Scientist: The target is a bacterial protein with an ArsR-type helix-turn-helix domain. Its site spans helices, strands and loops, and the binder is an antibody Fv, numbered sequentially along each chain.

Target: MCNSNDSDVKAKFIRGFADKTRLQILQCMMDGEKTVSEIVEITQGNQSNISQHLNCLKGCGIILGRQEGKYVHYSLRNKQIEQLLTMFDVVFREVQNAVASCDKNDACLSQKGENAHDR

Starting binder: VH: QVQLVQSGAEVKKPGSSVKVSCKASGGSSSIFFLSWVRQAPGQGLEYLGWIYSLLDTTKYNEKFKGRVTITADKSTSTAYMELSSLRSEDTAVYYCARGNRKEPHSLFSFAYWGQGTMVTVSS VL: DVVMTQSPLSLPVTLGQPASISCRSSQSLVDSDGYTFLYWFQQRPGQSPRRLIYKGSVRSSGVPDRFSGSGSGTDFTLKISRVEAEDVGVYYCMQSIQLPLTFGQGTKLEIK

Predicted starting complex, target first:
């Protein structure tokens, strides 16, 4: 099959960002570290759901946690992750209308999931 | 060192609207969590709401729901508070305030305050 | 809403003497992890509020050590060990454990 799965692992890494809630969580940390309660306040989201996404992002190495008593202060792993998120936004601004109305992208994602049985 | 500079004093008639600006400078990031607080003459402090500029998320004190709108312009590091359907009891100094990002639990710790904007509502 | 009650509302003090301001909340301002969501602000005549104390007892940078905060749960105290002329103004406590944020009524400190 494949002598290197570098593309598979890279795709897995990129999929770590591909969730509306996760993107919002990461954006809360662009101006400094945040606790779960602070992220819940900013996103107006559900604490259990936010905590679950944070655990996944931390497990994928995208964010860090600093323990203070019972609180965990989450931050972006490093400056490179911050720059990546900034670049996502820069590129997205150029294409956002096309992306929002792209039926072909939605169809491809659905077809891949629907046809996964033939793999 | 963060400095918050607000727009100048305004005199308004009842029923109109006012929009106050708050621009951050020094130590600056275009991304901010910022709150608005007001103080009627001779009275205490009253919370209005907050905005997080990157997500454009807001939350308002229910007392003002429907009349207050808080917005932000990341490109100019400026927040705005608009109060509509003005009444004489809305006469107050309006402040923007924010925490120090270098401190834990900083969202509402109001380390930095604007100089205030006097809004006078009179017929 | 969390009700914040200050006393006294008016505090005349002789220059050089201590001053003490009480703040009581209608519910605990200390969360299960022990963090205290209580703040003290000073507002000098004609000026914006200035944060003196956060976390119930931590002095903000540039605040003289004659100011101290103490207390726990629902009862908090701001103390000035020796009042100076520049301390004239109104002092407010504030809580941030729950929205909307709420302030005490203010304590006006004056020199006798």

Colleague: Every structure and outcome here reflects a computed view of the interface, not a laboratory measurement. Each variant is built on and compared with the best design so far, the reference.

Scientist: Does heavy-chain Trp50→His improve binding?

Colleague: No, it is a predicted regression. In CDR-H2, tryptophan hydrogen-bonds to target Glu41 and rests against both Glu41 and Ile42. Histidine only grazes Glu41, and contacts with target Cys28 and Met30 disappear elsewhere. The smaller ring probably cannot span this patch.

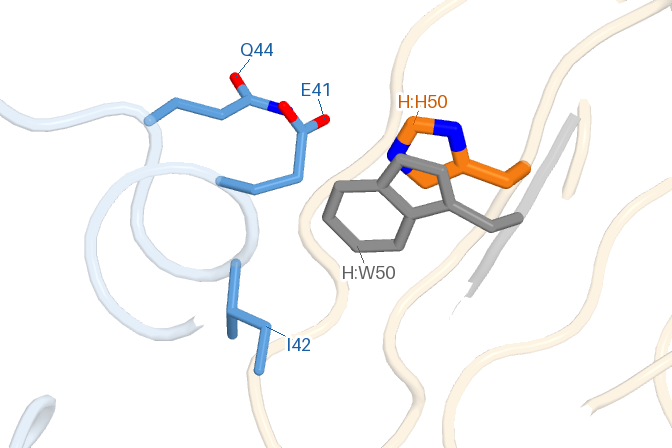
Heavy-chain Trp50→His, with the old side chain gray, the new one orange, and target Glu41, Ile42 and Gln44 blue. The close-ups each come from a single predicted structure, whose polar contacts are dashed; only those that persist from model to model count as bonds in the text.

Scientist: Is the light-chain Phe37→Trp variant a stronger binder?

Colleague: Yes, it is predicted to be stronger and becomes the reference. This CDR-L1 phenylalanine has no lasting target contact, whereas tryptophan just reaches target Tyr71. Heavy-chain His105 also gains a hydrogen bond to target Glu68, so the larger ring may help indirectly by positioning CDR-H3.

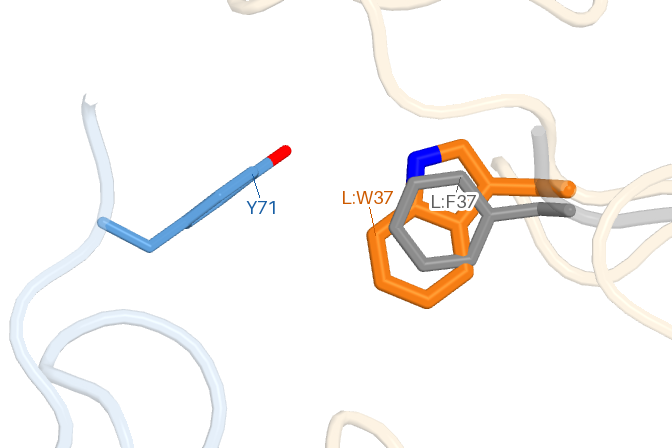
Light-chain Phe37→Trp beside target Tyr71.

Scientist: How would heavy-chain Leu55→Phe change engagement?

Colleague: It greatly weakens predicted engagement. The CDR-H2 leucine lies against target Gln24 and Gln27. With phenylalanine, no reliable binding arrangement emerges, so there are no new contacts to interpret. A broad, rigid ring may crowd this helix.

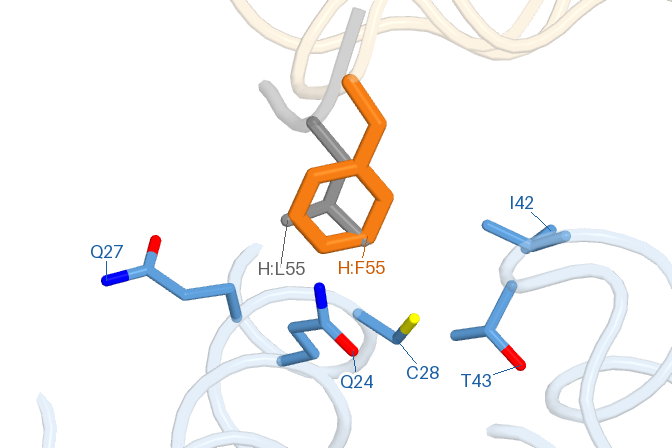
Heavy-chain Leu55→Phe with target Gln24, Gln27, Cys28, Ile42 and Thr43.

Scientist: With heavy-chain Leu107→Ile, would the complex be more or less stable?

Colleague: Far less stable, as modelled. This CDR-H3 leucine nestles against the target helix bearing Glu38 and Ile42, while the isoleucine variant cannot be placed with confidence. Isoleucine is equally large but branches nearer the backbone, which suggests that shape matters here.

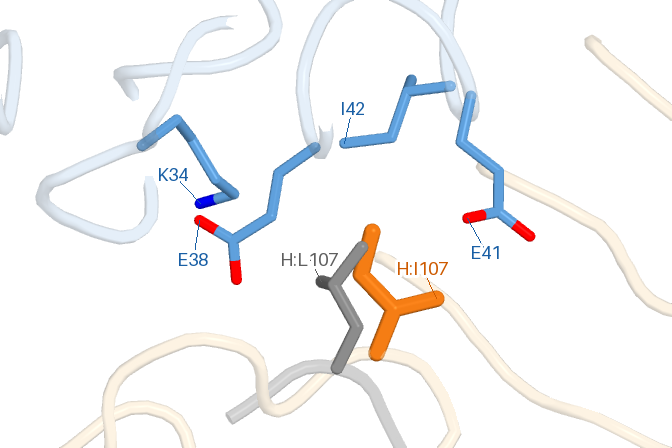
Heavy-chain Leu107→Ile with target Lys34, Glu38, Glu41 and Ile42.

Scientist: Is heavy-chain Leu54→Lys an improvement?

Colleague: No; predicted binding is neither better nor worse, so leucine stays. From CDR-H2 it touches target Gln27 and Met30. Lysine keeps the Gln27 contact and adds a hydrogen bond there, but leaves Met30. Meanwhile, heavy-chain Phe32 picks up target Met30 and Asp31 as heavy-chain Ile31 releases that aspartate. The exchanges seem to cancel.

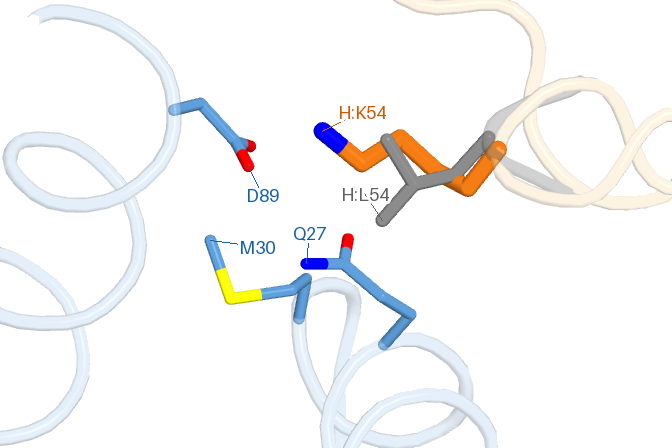
Heavy-chain Leu54→Lys with target Gln27, Met30 and Asp89.

Scientist: Does light-chain Ser32→Pro make a stronger binder?

Colleague: No, an equivalent one by prediction, and serine is retained. Either residue only brushes target Lys70, so this CDR-L1 position probably contributes little directly.

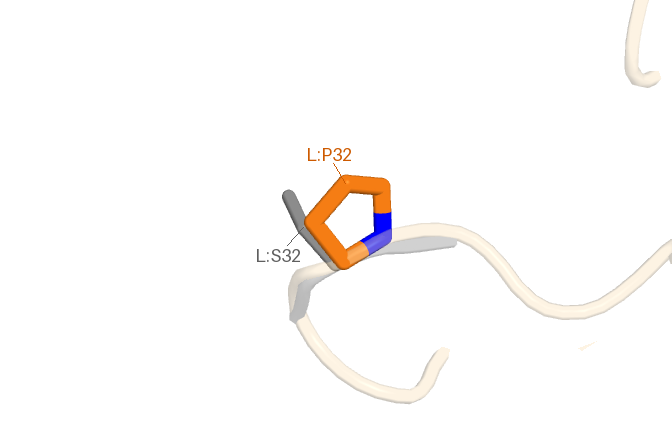
Light-chain Ser32→Pro, with no target residue near enough to draw.

Scientist: What does heavy-chain Arg101→Asn do to engagement?

Colleague: It strengthens modelled engagement, giving a new reference. In CDR-H3, arginine leans on target Asp31, while asparagine hydrogen-bonds to that residue's backbone. A short, well-placed amide apparently suits this target loop better than a long side chain of complementary charge.

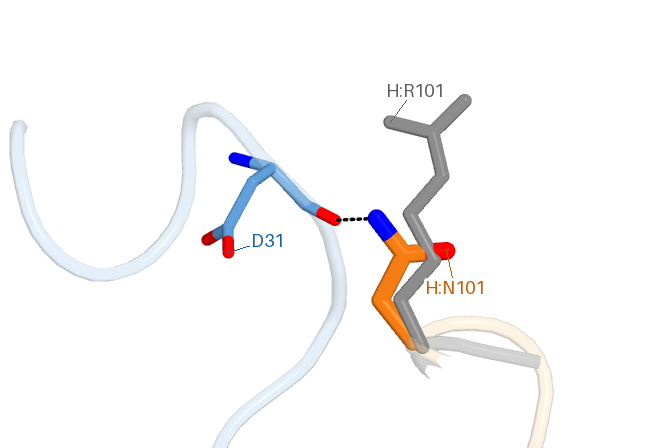
Heavy-chain Arg101→Asn beside target Asp31.

Scientist: Would heavy-chain Leu107→Arg make the complex more or less stable?

Colleague: Much less stable, the prediction says. The reference leucine sits among target Lys34, Glu38 and Ile42, and arginine yields no dependable placement. Despite the nearby glutamate, a long, charged side chain seems unsuitable. Together with isoleucine's failure, that points to a close fit around leucine.

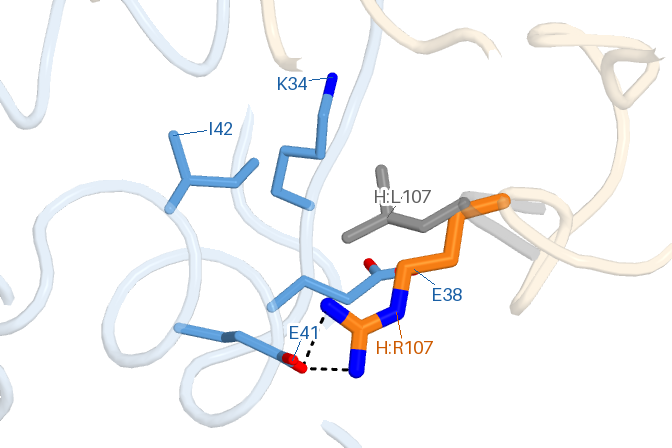
Heavy-chain Leu107→Arg with target Lys34, Glu38, Glu41 and Ile42.

Scientist: Does heavy-chain Phe32→Ile improve binding?

Colleague: No, it is a large predicted regression. In CDR-H1, isoleucine presses against target Asp31, which phenylalanine only skims. However, heavy-chain Ile31 loses that aspartate, and heavy-chain Leu54 loses target Gln27. The ring may support the surrounding loops, though these contacts alone don't explain so large a drop.

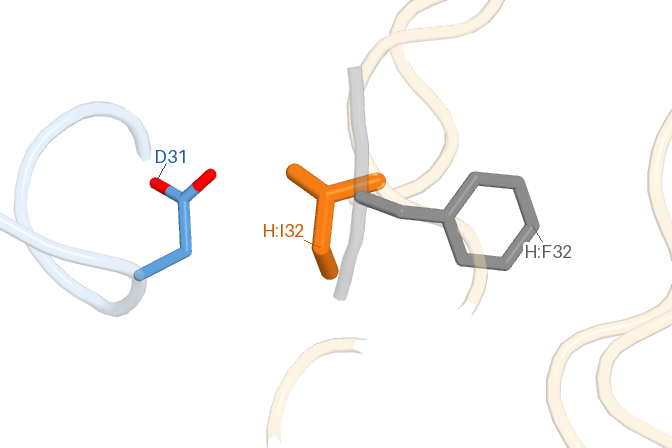
Heavy-chain Phe32→Ile beside target Asp31.

Scientist: Is the heavy-chain Ile31→Arg variant stronger than the reference?

Colleague: No, computed binding is equivalent, so isoleucine stays. Both contact target Met30 and Asp31 from CDR-H1. Arginine adds a hydrogen bond to the Met30 backbone and a salt bridge to target Glu82, but heavy-chain Tyr52 and Leu54 stop packing against target Gln27. Those losses may offset the polar gains.

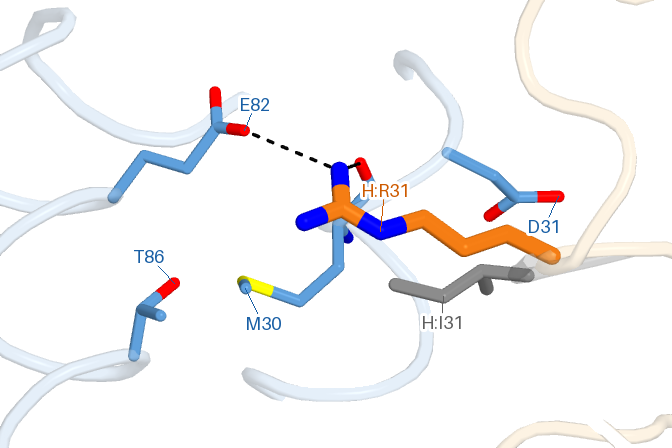
Heavy-chain Ile31→Arg with target Met30, Asp31, Glu82 and Thr86.

Scientist: How would heavy-chain Trp50→Ile affect engagement?

Colleague: It sharply weakens predicted engagement. Tryptophan covers target Glu41 and Ile42, whereas isoleucine leaves the binding geometry uncertain. Its side chain offers neither a ring nor a hydrogen-bond donor for Glu41. Since histidine offers both and still falls short, tryptophan's reach probably matters too.

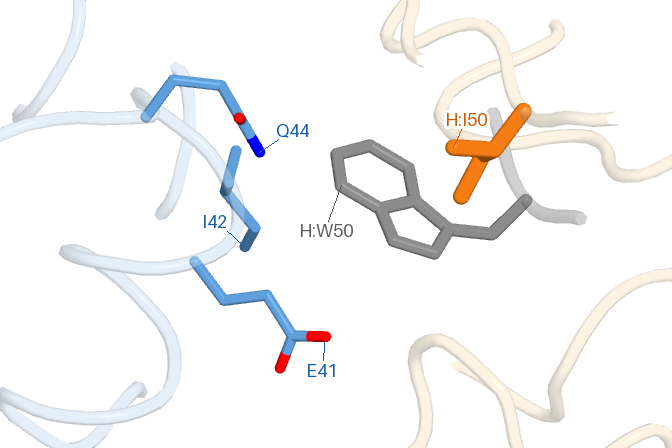
Heavy-chain Trp50→Ile with target Glu41, Ile42 and Gln44.

Scientist: If heavy-chain Ser106→Pro went in, would the complex be more or less stable?

Colleague: It is expected to be far less stable. This CDR-H3 serine hydrogen-bonds through its backbone to target Glu38, and the proline variant has no trustworthy bound structure. Proline lacks a backbone amide hydrogen and restricts loop shape, either of which could be responsible.

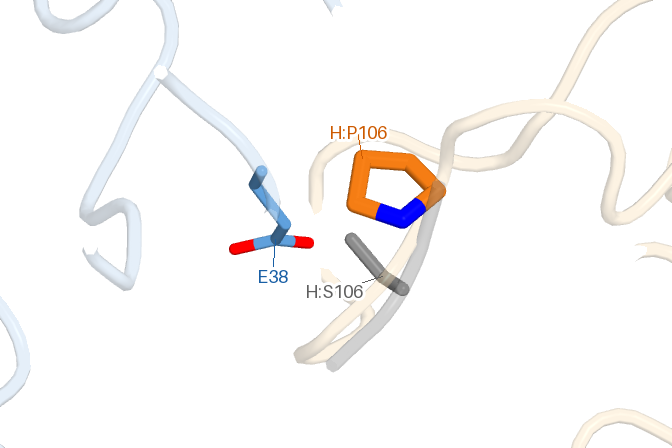
Heavy-chain Ser106→Pro beside target Glu38.

Scientist: Does heavy-chain Tyr52→His represent an improvement?

Colleague: No; modelled binding is about the same, and tyrosine stays. In CDR-H2, it hydrogen-bonds to target Asp31 and the backbones of Gln27 and Cys28, and lies against those residues and Ile42. Histidine keeps only Ile42, and heavy-chain Leu54 loses target Met30. Yet heavy-chain Leu55 gains target Cys28, Ile42 and Thr43, so a neighbour may compensate.

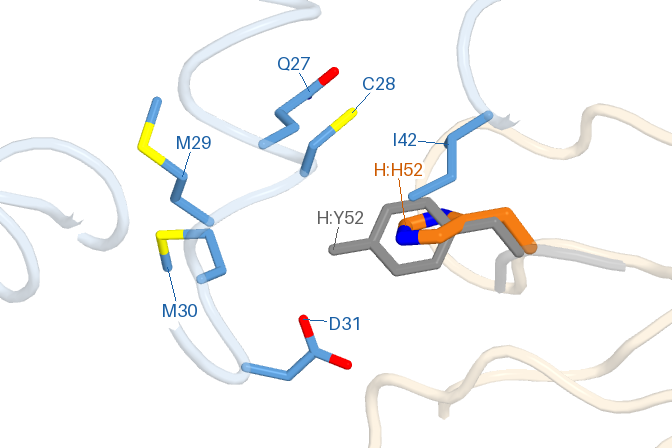
Heavy-chain Tyr52→His with target residues including Gln27, Cys28, Asp31 and Ile42.

Scientist: Is the light-chain Asp33→Tyr variant a stronger binder?

Colleague: Yes, stronger in the prediction, and it becomes the reference. Both residues meet target Lys70 and Tyr71 from CDR-L1, so no new partner explains the gain. An aromatic ring may cover the lysine's hydrocarbon stem and the target's tyrosine ring better than a small carboxylate does.

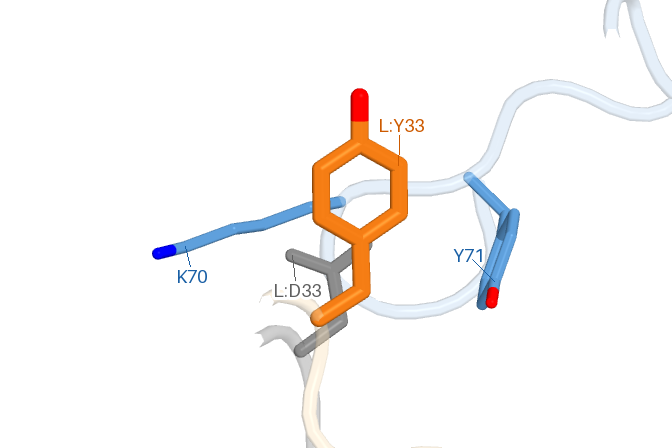
Light-chain Asp33→Tyr with target Lys70 and Tyr71.

Scientist: How would light-chain Tyr33→Phe change engagement?

Colleague: It leaves predicted engagement essentially unchanged, so tyrosine remains. Phenylalanine keeps the contacts with target Lys70 and Tyr71, suggesting that the ring provides the benefit and the hydroxyl is dispensable.

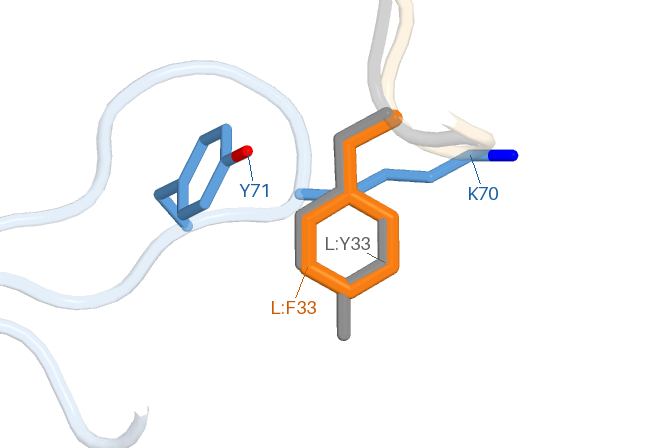
Light-chain Tyr33→Phe with target Lys70 and Tyr71.

Scientist: Which design is best overall?

Colleague: The one carrying the mutations light-chain Phe37→Trp, heavy-chain Arg101→Asn and light-chain Asp33→Tyr. It is predicted to bind far better than the start, with a confidently modelled interface.

Final binder: VH: QVQLVQSGAEVKKPGSSVKVSCKASGGSSSIFFLSWVRQAPGQGLEYLGWIYSLLDTTKYNEKFKGRVTITADKSTSTAYMELSSLRSEDTAVYYCARGNNKEPHSLFSFAYWGQGTMVTVSS VL: DVVMTQSPLSLPVTLGQPASISCRSSQSLVDSYGYTWLYWFQQRPGQSPRRLIYKGSVRSSGVPDRFSGSGSGTDFTLKISRVEAEDVGVYYCMQSIQLPLTFGQGTKLEIK

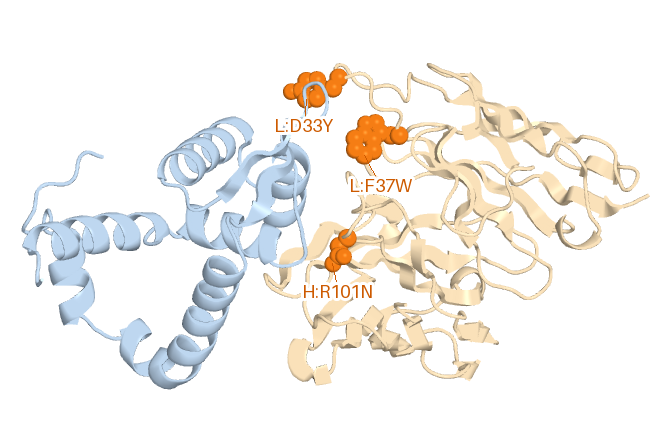
The whole final complex, with the target pale blue, the binder pale orange, and side chains that differ from the start as orange spheres.

Scientist: What does this target want from a binder?

Colleague: Against the target helix carrying Glu38, Glu41 and Ile42, the predictions favor heavy-chain Trp50 for its broad, hydrogen-bonding ring, Leu107 for its shape, and Ser106 for its available backbone amide. Near target Gln24 and Gln27, they favor leucine at heavy-chain 55. Around target Asp31, they prefer a short amide at heavy-chain 101 and phenylalanine at heavy-chain 32. By target Lys70 and Tyr71, they favor aromatics: tyrosine or phenylalanine at light-chain 33 and tryptophan at light-chain 37.

In the heavy chain, they argue against shrinking Trp50, putting isoleucine or arginine at 107, proline at 106, phenylalanine at 55, or isoleucine at 32. Heavy-chain 31, 52 and 54 and light-chain 32 tolerate the mutations tried without predicted gain, so weigh any added hydrogen bond or salt bridge against the packing lost around it.